# Fitting a nanobody to a HigA antitoxin

How can one binding surface suit both oily and charged neighbours? Hydrophobic side chains gain from burial, while charged ones pay for leaving water unless they find a partner. The target here, a HigA family addiction module antidote protein from Bacteroidota, presents both kinds across its helices and loops.

Target sequence: MKRHKSLLIHPGEILREEVIKDRNLTIVEASKLLNVSRLTLSNIVNEKSGITPNMALKIAYVFGGNAELWFRLQQNYDFALAEQAFEIEGLHKHFAH

Starting nanobody (VHH): QWQLVESGGGLVQAGGSLRLSCTASGFDGDILRIGWYRQTAGNEREWVAFIGLFGGLRYADSVKGRFTISRDNAKNTVYLQMNSLKPEDTAVYYCAAPVLTLYATLQYWGQGTPVTVSS

Computed backbone of the complex, before any changes:
């Protein structure tokens, strides 16, 4: 329909709110299940760090969903953030004829 | 393209019930959270309830215990059962979902279905 600006939905919010919280897990408990440090997981769920492909695989294996879903959540977030911050100053089009 | 179509709104007396329906159609992308918003004149849309990506149910504090969201996957339909309705629940109710497409997460809205709760 009408084009809208891409939404900023960090995958860490989904992991925190819809996975960890719904299972009544602490960050410590969830980090142990994922075999990562508490700090690594905390940074993700507080939206300070993104989900790497390897982390997407771990999340999908342990908690469900599929790894491609978690990876696309991160990819779409990164692109939306880049769009919002993008500046064309100093860039010049150089298109093929 | 994703399309969301609401139905079930109407006029009801306080204390009554209504059931809203939202039928989704589309052929690409993943629905992250499908749910309901409501809007009164001159105000921004207010979140009411949703079903999360992993099936978890969430409700705004103002409707907890009175409203129930549910899904019928066979009919590709989401329902909002509204019980113990109050005049303050009067609004246009919108079905909404952010959809994860290949390159973007895009918000989709239905047309809205009006609900009037008389005292």
């Amino acid at each position: 329909m009408k084009r809208h600006k891409s939404l900023l939905i960090h995958p860490g919010e989904i992991l925190r709110e819809e996975v960890i919280k719904d299972r009544n897990l602490t960050i410590v408990e969830a980090s142990k299940l994922l075999n990562v440090s508490r700090l690594t997981l905390s940074n993700i769920v507080n939206e300070k760090s993104g989900i790497t492909p390897n982390m997407a695989l771990k999340i999908a294996y342990v908690f469900g969903g599929n790894a491609e879903l978690w990876f696309r959540l991160q990819q779409n977030y990164d692109f939306a953030l880049a769009e919002q911050a993008f500046e064309i100053e100093g860039l010049h089009k150089h298109f093929a004829h | 393209q994703w399309q969301l179509v609401e139905s079930g709104g109407g006029l009801v007396q306080a204390g009554g019930s209504l059931r809203l329906s939202c039928t989704a159609s589309g052929f690409d992308g993943d629905i992250l959270r499908i749910g309901w918003y409501r809007q009164t004149a001159g105000n921004e849309r207010e979140w009411v309830a949703f079903i999360g990506l992993f099936g978890g149910l969430r409700y705004a504090d103002s409707v907890k215990g009175r409203f129930t969201i549910s899904r019928d996957n066979a009919k590709n339909t989401v329902y909002l059962q509204m019980n113990s309705l109050k005049p303050e629940d009067t609004a246009v109710y919108y079905c909404a979902a952010p959809v994860l497409t290949l390159y973007a997460t895009l918000q989709y809205w239905g047309q809205g279905t009006p609900v009037t709760v008389s005292s």

All structures and binding outcomes here are computer predictions, not measurements. Numbering runs sequentially along each chain, without an antibody scheme. Residues belong to the binder unless marked as the target's, and each candidate is compared with the parent sequence, the best design so far.

## Candidate 1

Problem: Arg33 in CDR1 forms salt bridges with target Glu13 and Glu18, Gly52 in CDR2 grazes target Glu18, and Leu100 in CDR3 rests on target Arg72, Leu73 and Asn76. What does Arg33Asp + Gly52Leu + Leu100Met do to binding?

Solution: It strengthens predicted binding, and this becomes the parent sequence. Asp33 forms a salt bridge with target Arg3 and a hydrogen bond with target His4, Leu52 lies against target Glu18, and Met100 keeps leucine's partners. New polar pairing and fuller packing may both help, but their effects cannot be separated.

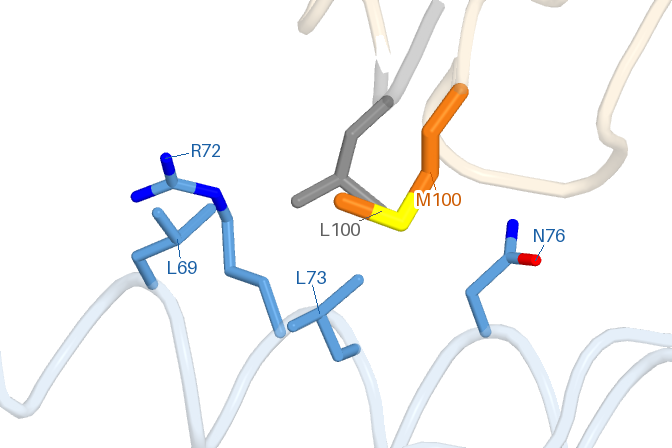
Leu100Met beside target Leu69, Arg72, Leu73 and Asn76, with the old side chain gray, the new one orange and target residues blue. In every panel, a dashed line is a polar contact in that particular model; only those that persist from model to model count as bonds in the text.

## Candidate 2

Problem: Pro98 in CDR3 only brushes target His4 and Leu7. Good or bad for binding: Pro98Leu?

Solution: Good, by prediction, and the mutation is carried forward. Leu98 packs against target His4, probably because leucine reaches farther toward this loop than proline's compact ring.

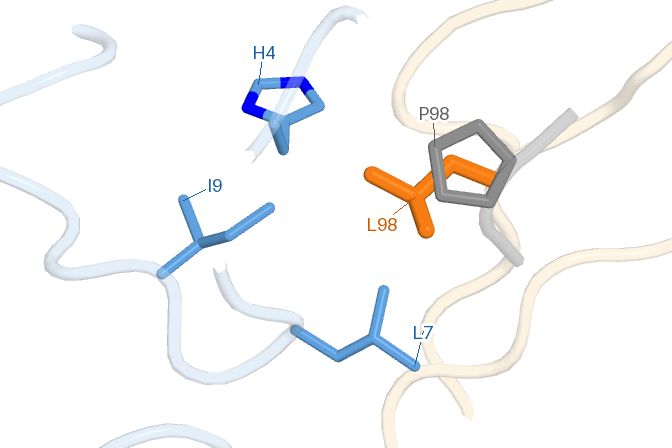
Pro98Leu beside target His4, Leu7 and Ile9.

## Candidate 3

Problem: Asp33 pairs with target Arg3 and His4. In CDR2, Phe54 nestles among target Ile14, Glu18, Val19, Leu69 and Trp70, while Arg58 bonds to target Asp22 and the backbone of target Glu17. Does Asp33Tyr + Phe54Ile + Arg58Tyr make the association less stable?

Solution: Yes, the modelled association becomes far less stable, and the parent sequence stays. No reliable binding arrangement emerges. Removing salt bridges and a well-enclosed ring is plausibly costly, though no single mutation can be blamed.

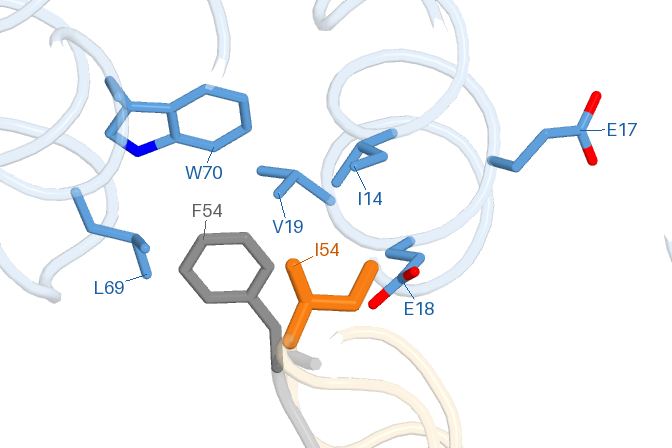
Phe54Ile, overlaid on the parent's pose, among target Ile14, Glu18, Val19, Leu69 and Trp70.

## Candidate 4

Problem: In CDR3, Leu102 has no lasting target contact, while Thr105 touches target Leu7 and hydrogen-bonds to target Asn76. What does Leu102Pro + Thr105Ile do to binding?

Solution: Nothing notable; predicted binding holds steady, and neither mutation is kept. Pro102 skims target Asn76 and Ile105 meets target Ile9. Hydrophobic contact may offset the lost hydrogen bond.

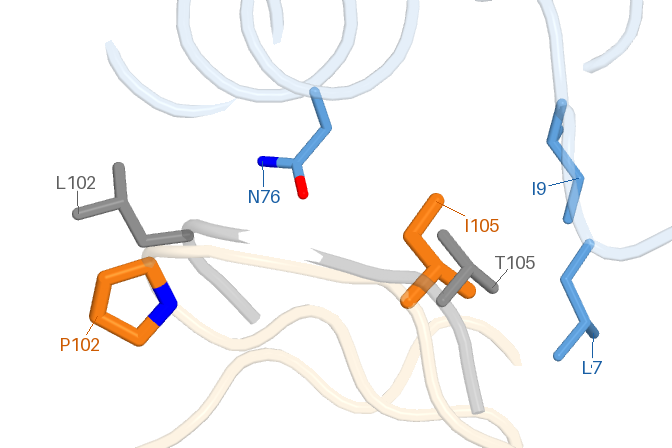
Leu102Pro + Thr105Ile with target Leu7, Ile9 and Asn76.

## Candidate 5

Problem: Asp28 in CDR1 lacks a consistent partner, and Thr105 contacts target Leu7 and Asn76. Good or bad for binding: Asp28Thr + Thr105Ile?

Solution: Neither good nor bad in the prediction, so the parent sequence stands. Ile105 again finds target Ile9. Thr28 remains unengaged, suggesting that its charge state matters little to the interface.

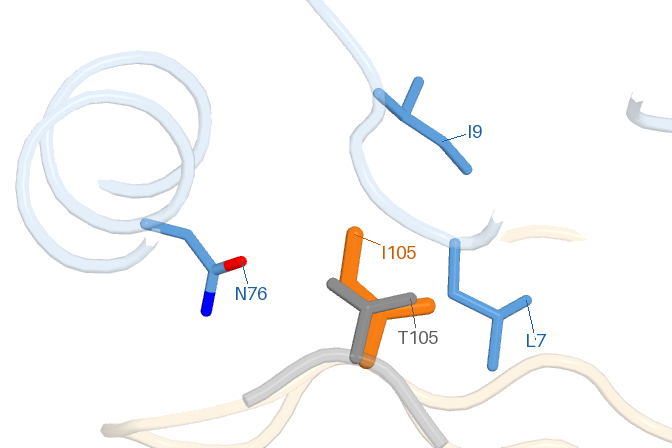
Thr105Ile beside target Leu7, Ile9 and Asn76.

## Candidate 6

Problem: Leu52 in CDR2 lies against target Glu18. Does Leu52Asn make the association less stable?

Solution: Yes, far less stable as computed, and the mutation is dropped. Asn52 hardly reaches target Glu18 and Asp22, and the binder shifts. Asp33 loses its bond to target His4, while Trp47 and Phe50 leave target Arg3. Leucine's nonpolar bulk apparently supports the surrounding interface in a way that a small amide cannot.

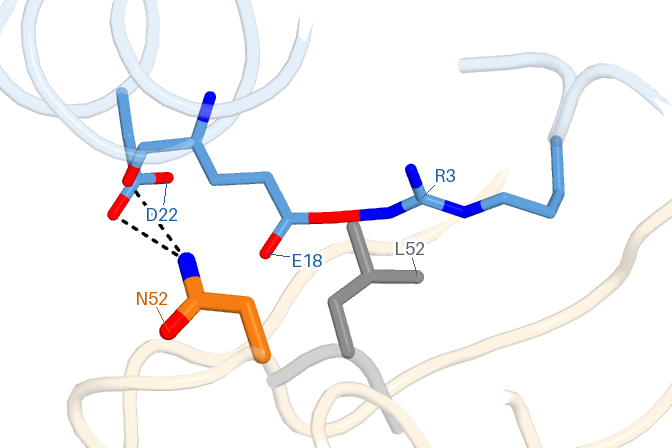
Leu52Asn beside target Arg3, Glu18 and Asp22.

## Candidate 7

Problem: Ala104 in CDR3 grazes target Asn76, and Thr105 contacts target Leu7 and Asn76. What does Ala104Pro + Thr105Ile do to binding?

Solution: Predicted binding holds steady, and the parent sequence remains. Pro104 still only grazes target Asn76, while Ile105 packs against target Ile9 and Asn76. The Leu102 backbone bonds to target Asn76, and Tyr103 reaches target Ala80 and Glu83. The contacts do not explain why these additions bring no gain.

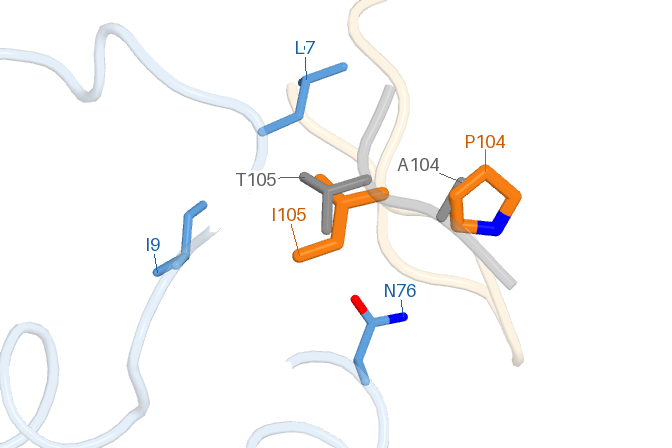
Ala104Pro + Thr105Ile with target Leu7, Ile9 and Asn76.

## Candidate 8

Problem: Leu52 rests on target Glu18, and Leu106 in CDR3 brushes target Leu7. Good or bad for binding: Leu52Tyr + Leu106Lys?

Solution: Neither, as modelled, and the pair is not retained. Tyr52 covers target Arg3, His4 and Glu18 and hydrogen-bonds to the backbone of target Arg3. Lys106 finds no regular partner. Tyrosine seems able to supply the packing that leucine provides.

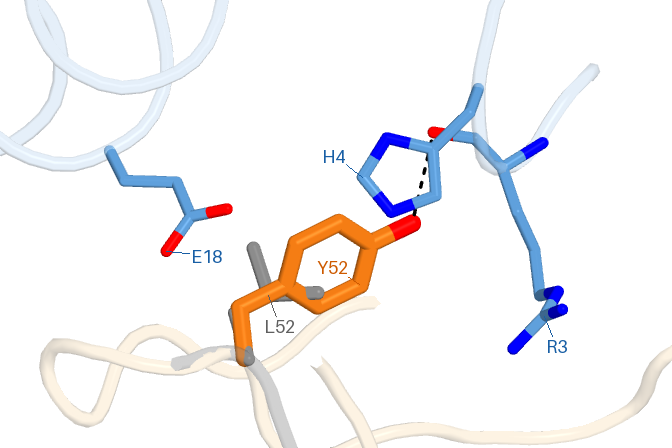
Leu52Tyr beside target Arg3, His4 and Glu18.

## Candidate 9

Problem: Asp33 pairs with target Arg3 and His4, Phe50 in CDR2 leans on target Arg3, and Phe54 sits in the target's hydrophobic patch around Val19 and Trp70. Does Asp33Asn + Phe50Gln + Phe54Gly make the association less stable?

Solution: Yes, predicted stability falls sharply, and the candidate is discarded. The binder cannot be placed with confidence. Glycine would leave the patch uncovered, but losing the Phe50 ring and the Asp33 charge may also contribute.

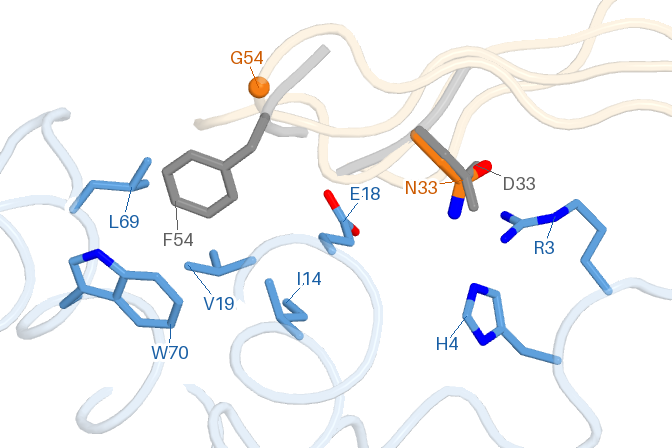
Asp33Asn + Phe54Gly, overlaid on the parent's pose, with target Arg3, His4, Ile14, Val19 and Trp70.

## Candidate 10

Problem: Thr105 touches target Leu7 and hydrogen-bonds to target Asn76. What does Thr105Ile alone do to binding?

Solution: Nothing notable is predicted, so threonine stays. Ile105 settles against target Ile9, and framework Trp47 picks up target Met1. In isolation, trading the hydroxyl for more hydrocarbon looks like an even exchange.

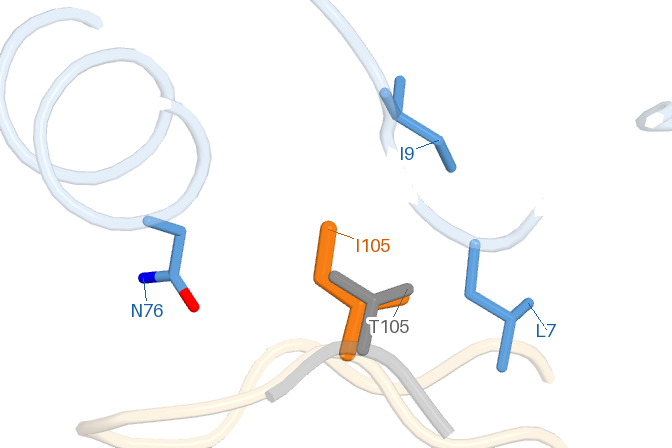
Thr105Ile with target Leu7, Ile9 and Asn76.

## Candidate 11

Problem: Leu52 contacts target Glu18, and Met100 lies along target Arg72, Leu73 and Asn76. Good or bad for binding: Leu52Lys + Met100Leu?

Solution: Neither, by prediction, and the parent sequence is unchanged. Lys52 packs against target Glu18, perhaps using its hydrocarbon stem. Leu100 keeps methionine's partners and adds a backbone hydrogen bond with target Arg72, while Leu32 gains target Leu73. These gains may balance the loss of Asp33's bonds to target Arg3 and His4.

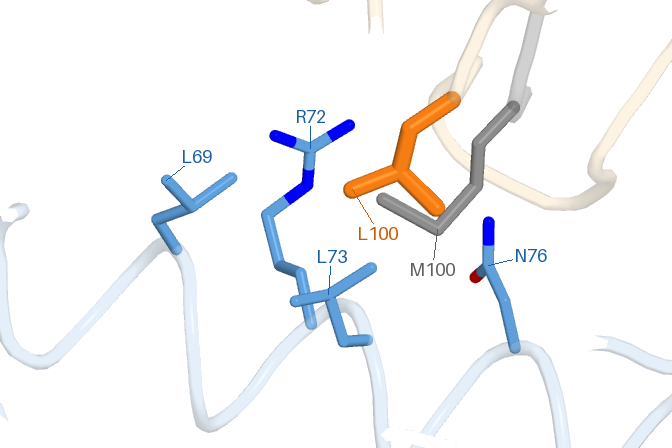
Met100Leu beside target Leu69, Arg72, Leu73 and Asn76.

## Candidate 12

Problem: Asp33 bonds to target Arg3 and His4, and Met100 rests on target Arg72, Leu73 and Asn76. Does Asp33Asn + Met100Leu make the association less stable?

Solution: Yes, the computed association becomes less stable, and the pair is rejected. Leu100 retains the same neighbours, but Asn33 has no lasting contact, and Trp47 and Phe50 lose target Arg3. Since candidate 11 tolerates Leu100, Asn33 is the likelier cause. That candidate also loses the Asp33 bonds, however, so their loss is an incomplete explanation.

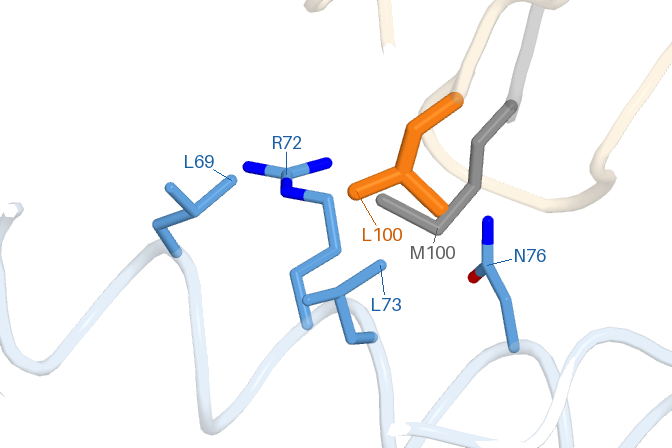
Met100Leu with target Leu69, Arg72, Leu73 and Asn76.

## Candidate 13

Problem: Asp30 in CDR1 touches target Leu69 and forms a salt bridge with target Arg72. Leu53 in CDR2 contacts target Leu69 and Leu73 and makes a backbone hydrogen bond with target Glu18. What does Asp30Ile + Leu53Ile do to binding?

Solution: It weakens predicted binding, so the parent sequence stays. Ile30 meets target Arg72 and Leu73, and Ile53 keeps its leucine neighbours, but the binder shifts and positions 53 and 54 lose their backbone bonds to target Glu18. The missing charge, isoleucine's branching near the backbone, or both could be responsible.

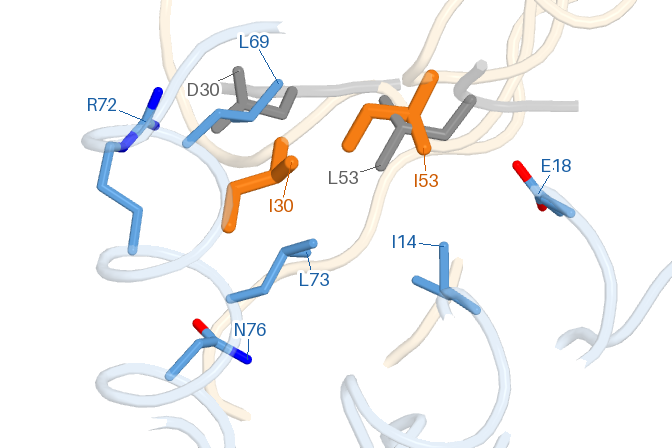
Asp30Ile + Leu53Ile with target Glu18, Leu69, Arg72 and Leu73.

## Candidate 14

Problem: Leu102 in CDR3 makes no consistent contact with the target. Good or bad for binding: Leu102Pro?

Solution: Neither in the model, and leucine stays. Pro102 is equally unengaged, suggesting that this part of the loop tolerates a stiffer backbone without benefiting from it.

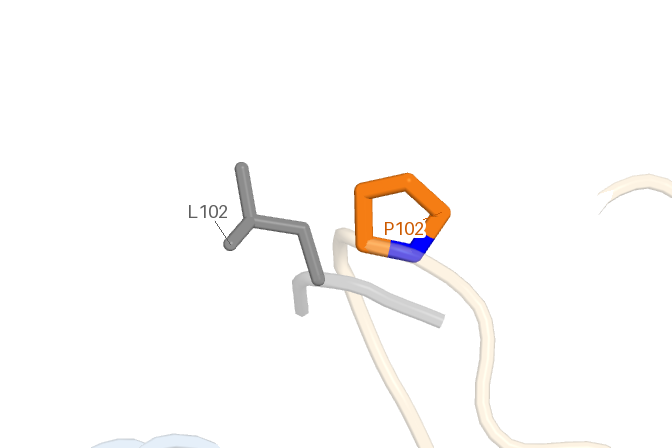
Leu102Pro, with no target residue near enough to draw.

## Candidate 15

Problem: Tyr103 in CDR3 skims target Asn76 and Phe79, while Thr105 contacts target Leu7 and Asn76. Does Tyr103Met + Thr105Trp make the association less stable?

Solution: Yes, it is predicted to be less stable, and neither mutation is kept. Met103 rests on target Phe79, and Trp105 spreads over target Leu7, Leu8, Ile9, Asn76 and Tyr77. Meanwhile, Asp33 and Leu98 lose their hold on target His4. The bulky indole may displace that loop, although its effect is not isolated.

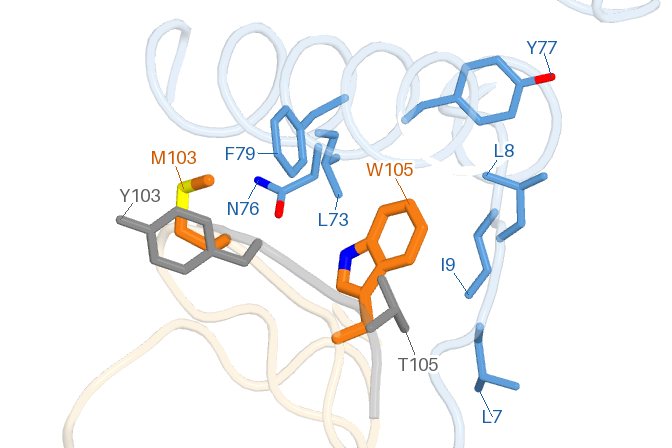
Tyr103Met + Thr105Trp with target Leu7, Leu8, Ile9, Asn76, Tyr77 and Phe79.

## Candidate 16

Problem: Met100 lies on target Arg72, Leu73 and Asn76, and Gln107 in CDR3 just reaches target Leu7. What does Met100Leu + Gln107Leu do to binding?

Solution: It strengthens predicted binding, and both mutations are kept. Leu100 holds the same partners, Leu107 packs against target His4, and framework Tyr37 hydrogen-bonds to that histidine. Leu32 also gains target Leu73. Better enclosure of the histidine may outweigh lost packing on target Arg3 and Asp33's approach to the like-charged target Glu18, but neither mutation is tested alone.

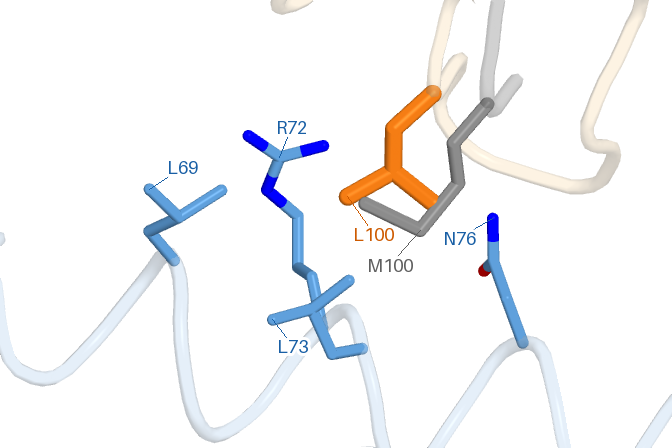
Met100Leu alongside target Leu69, Arg72, Leu73 and Asn76.

## What this target wants from a binder

Candidate 16 is the best design overall, with far stronger predicted binding than the start. Its net change is Arg33Asp + Gly52Leu + Pro98Leu + Gln107Leu, since position 100 returns to leucine.

Final sequence: QWQLVESGGGLVQAGGSLRLSCTASGFDGDILDIGWYRQTAGNEREWVAFILLFGGLRYADSVKGRFTISRDNAKNTVYLQMNSLKPEDTAVYYCAALVLTLYATLLYWGQGTPVTVSS

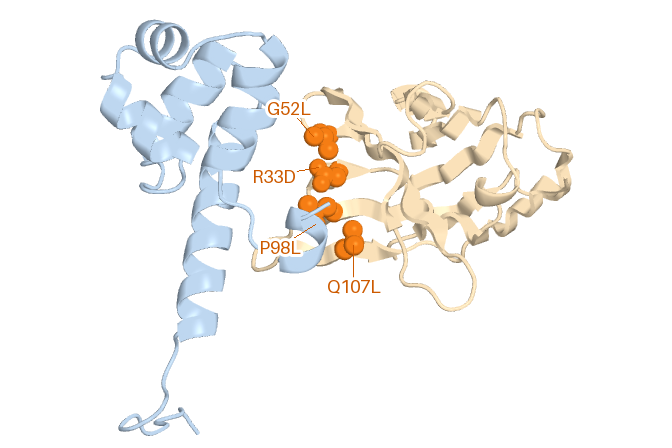
The final complex, with the target pale blue, the binder pale orange and side chains that differ from the start as orange spheres.

On the target's helices, the predictions favor hydrophobic packing bordered by matched charges. Phe54 sits among target Ile14, Val19 and Trp70, while Leu32, Leu53 and Leu100 cover target Leu69 and Leu73; methionine also fits position 100. Asp30 pairs with target Arg72, and Arg58 with target Asp22. Position 52 appears to need substantial hydrocarbon against target Glu18, supplied by leucine or, in the combinations tried, tyrosine or lysine.

At the target's N-terminal loop, the predictions favor Asp33 facing target Arg3 and His4, with Leu98 and Leu107 around that histidine. The mutations tried at 28, 102, 104 and 106 appear to matter little, as does isoleucine at 105.

The predictions argue against asparagine at 52. On the less direct evidence of combined mutations, they also disfavor removing the rings at 50 and 54, neutralizing positions 30, 33 or 58, and crowding position 105 with tryptophan.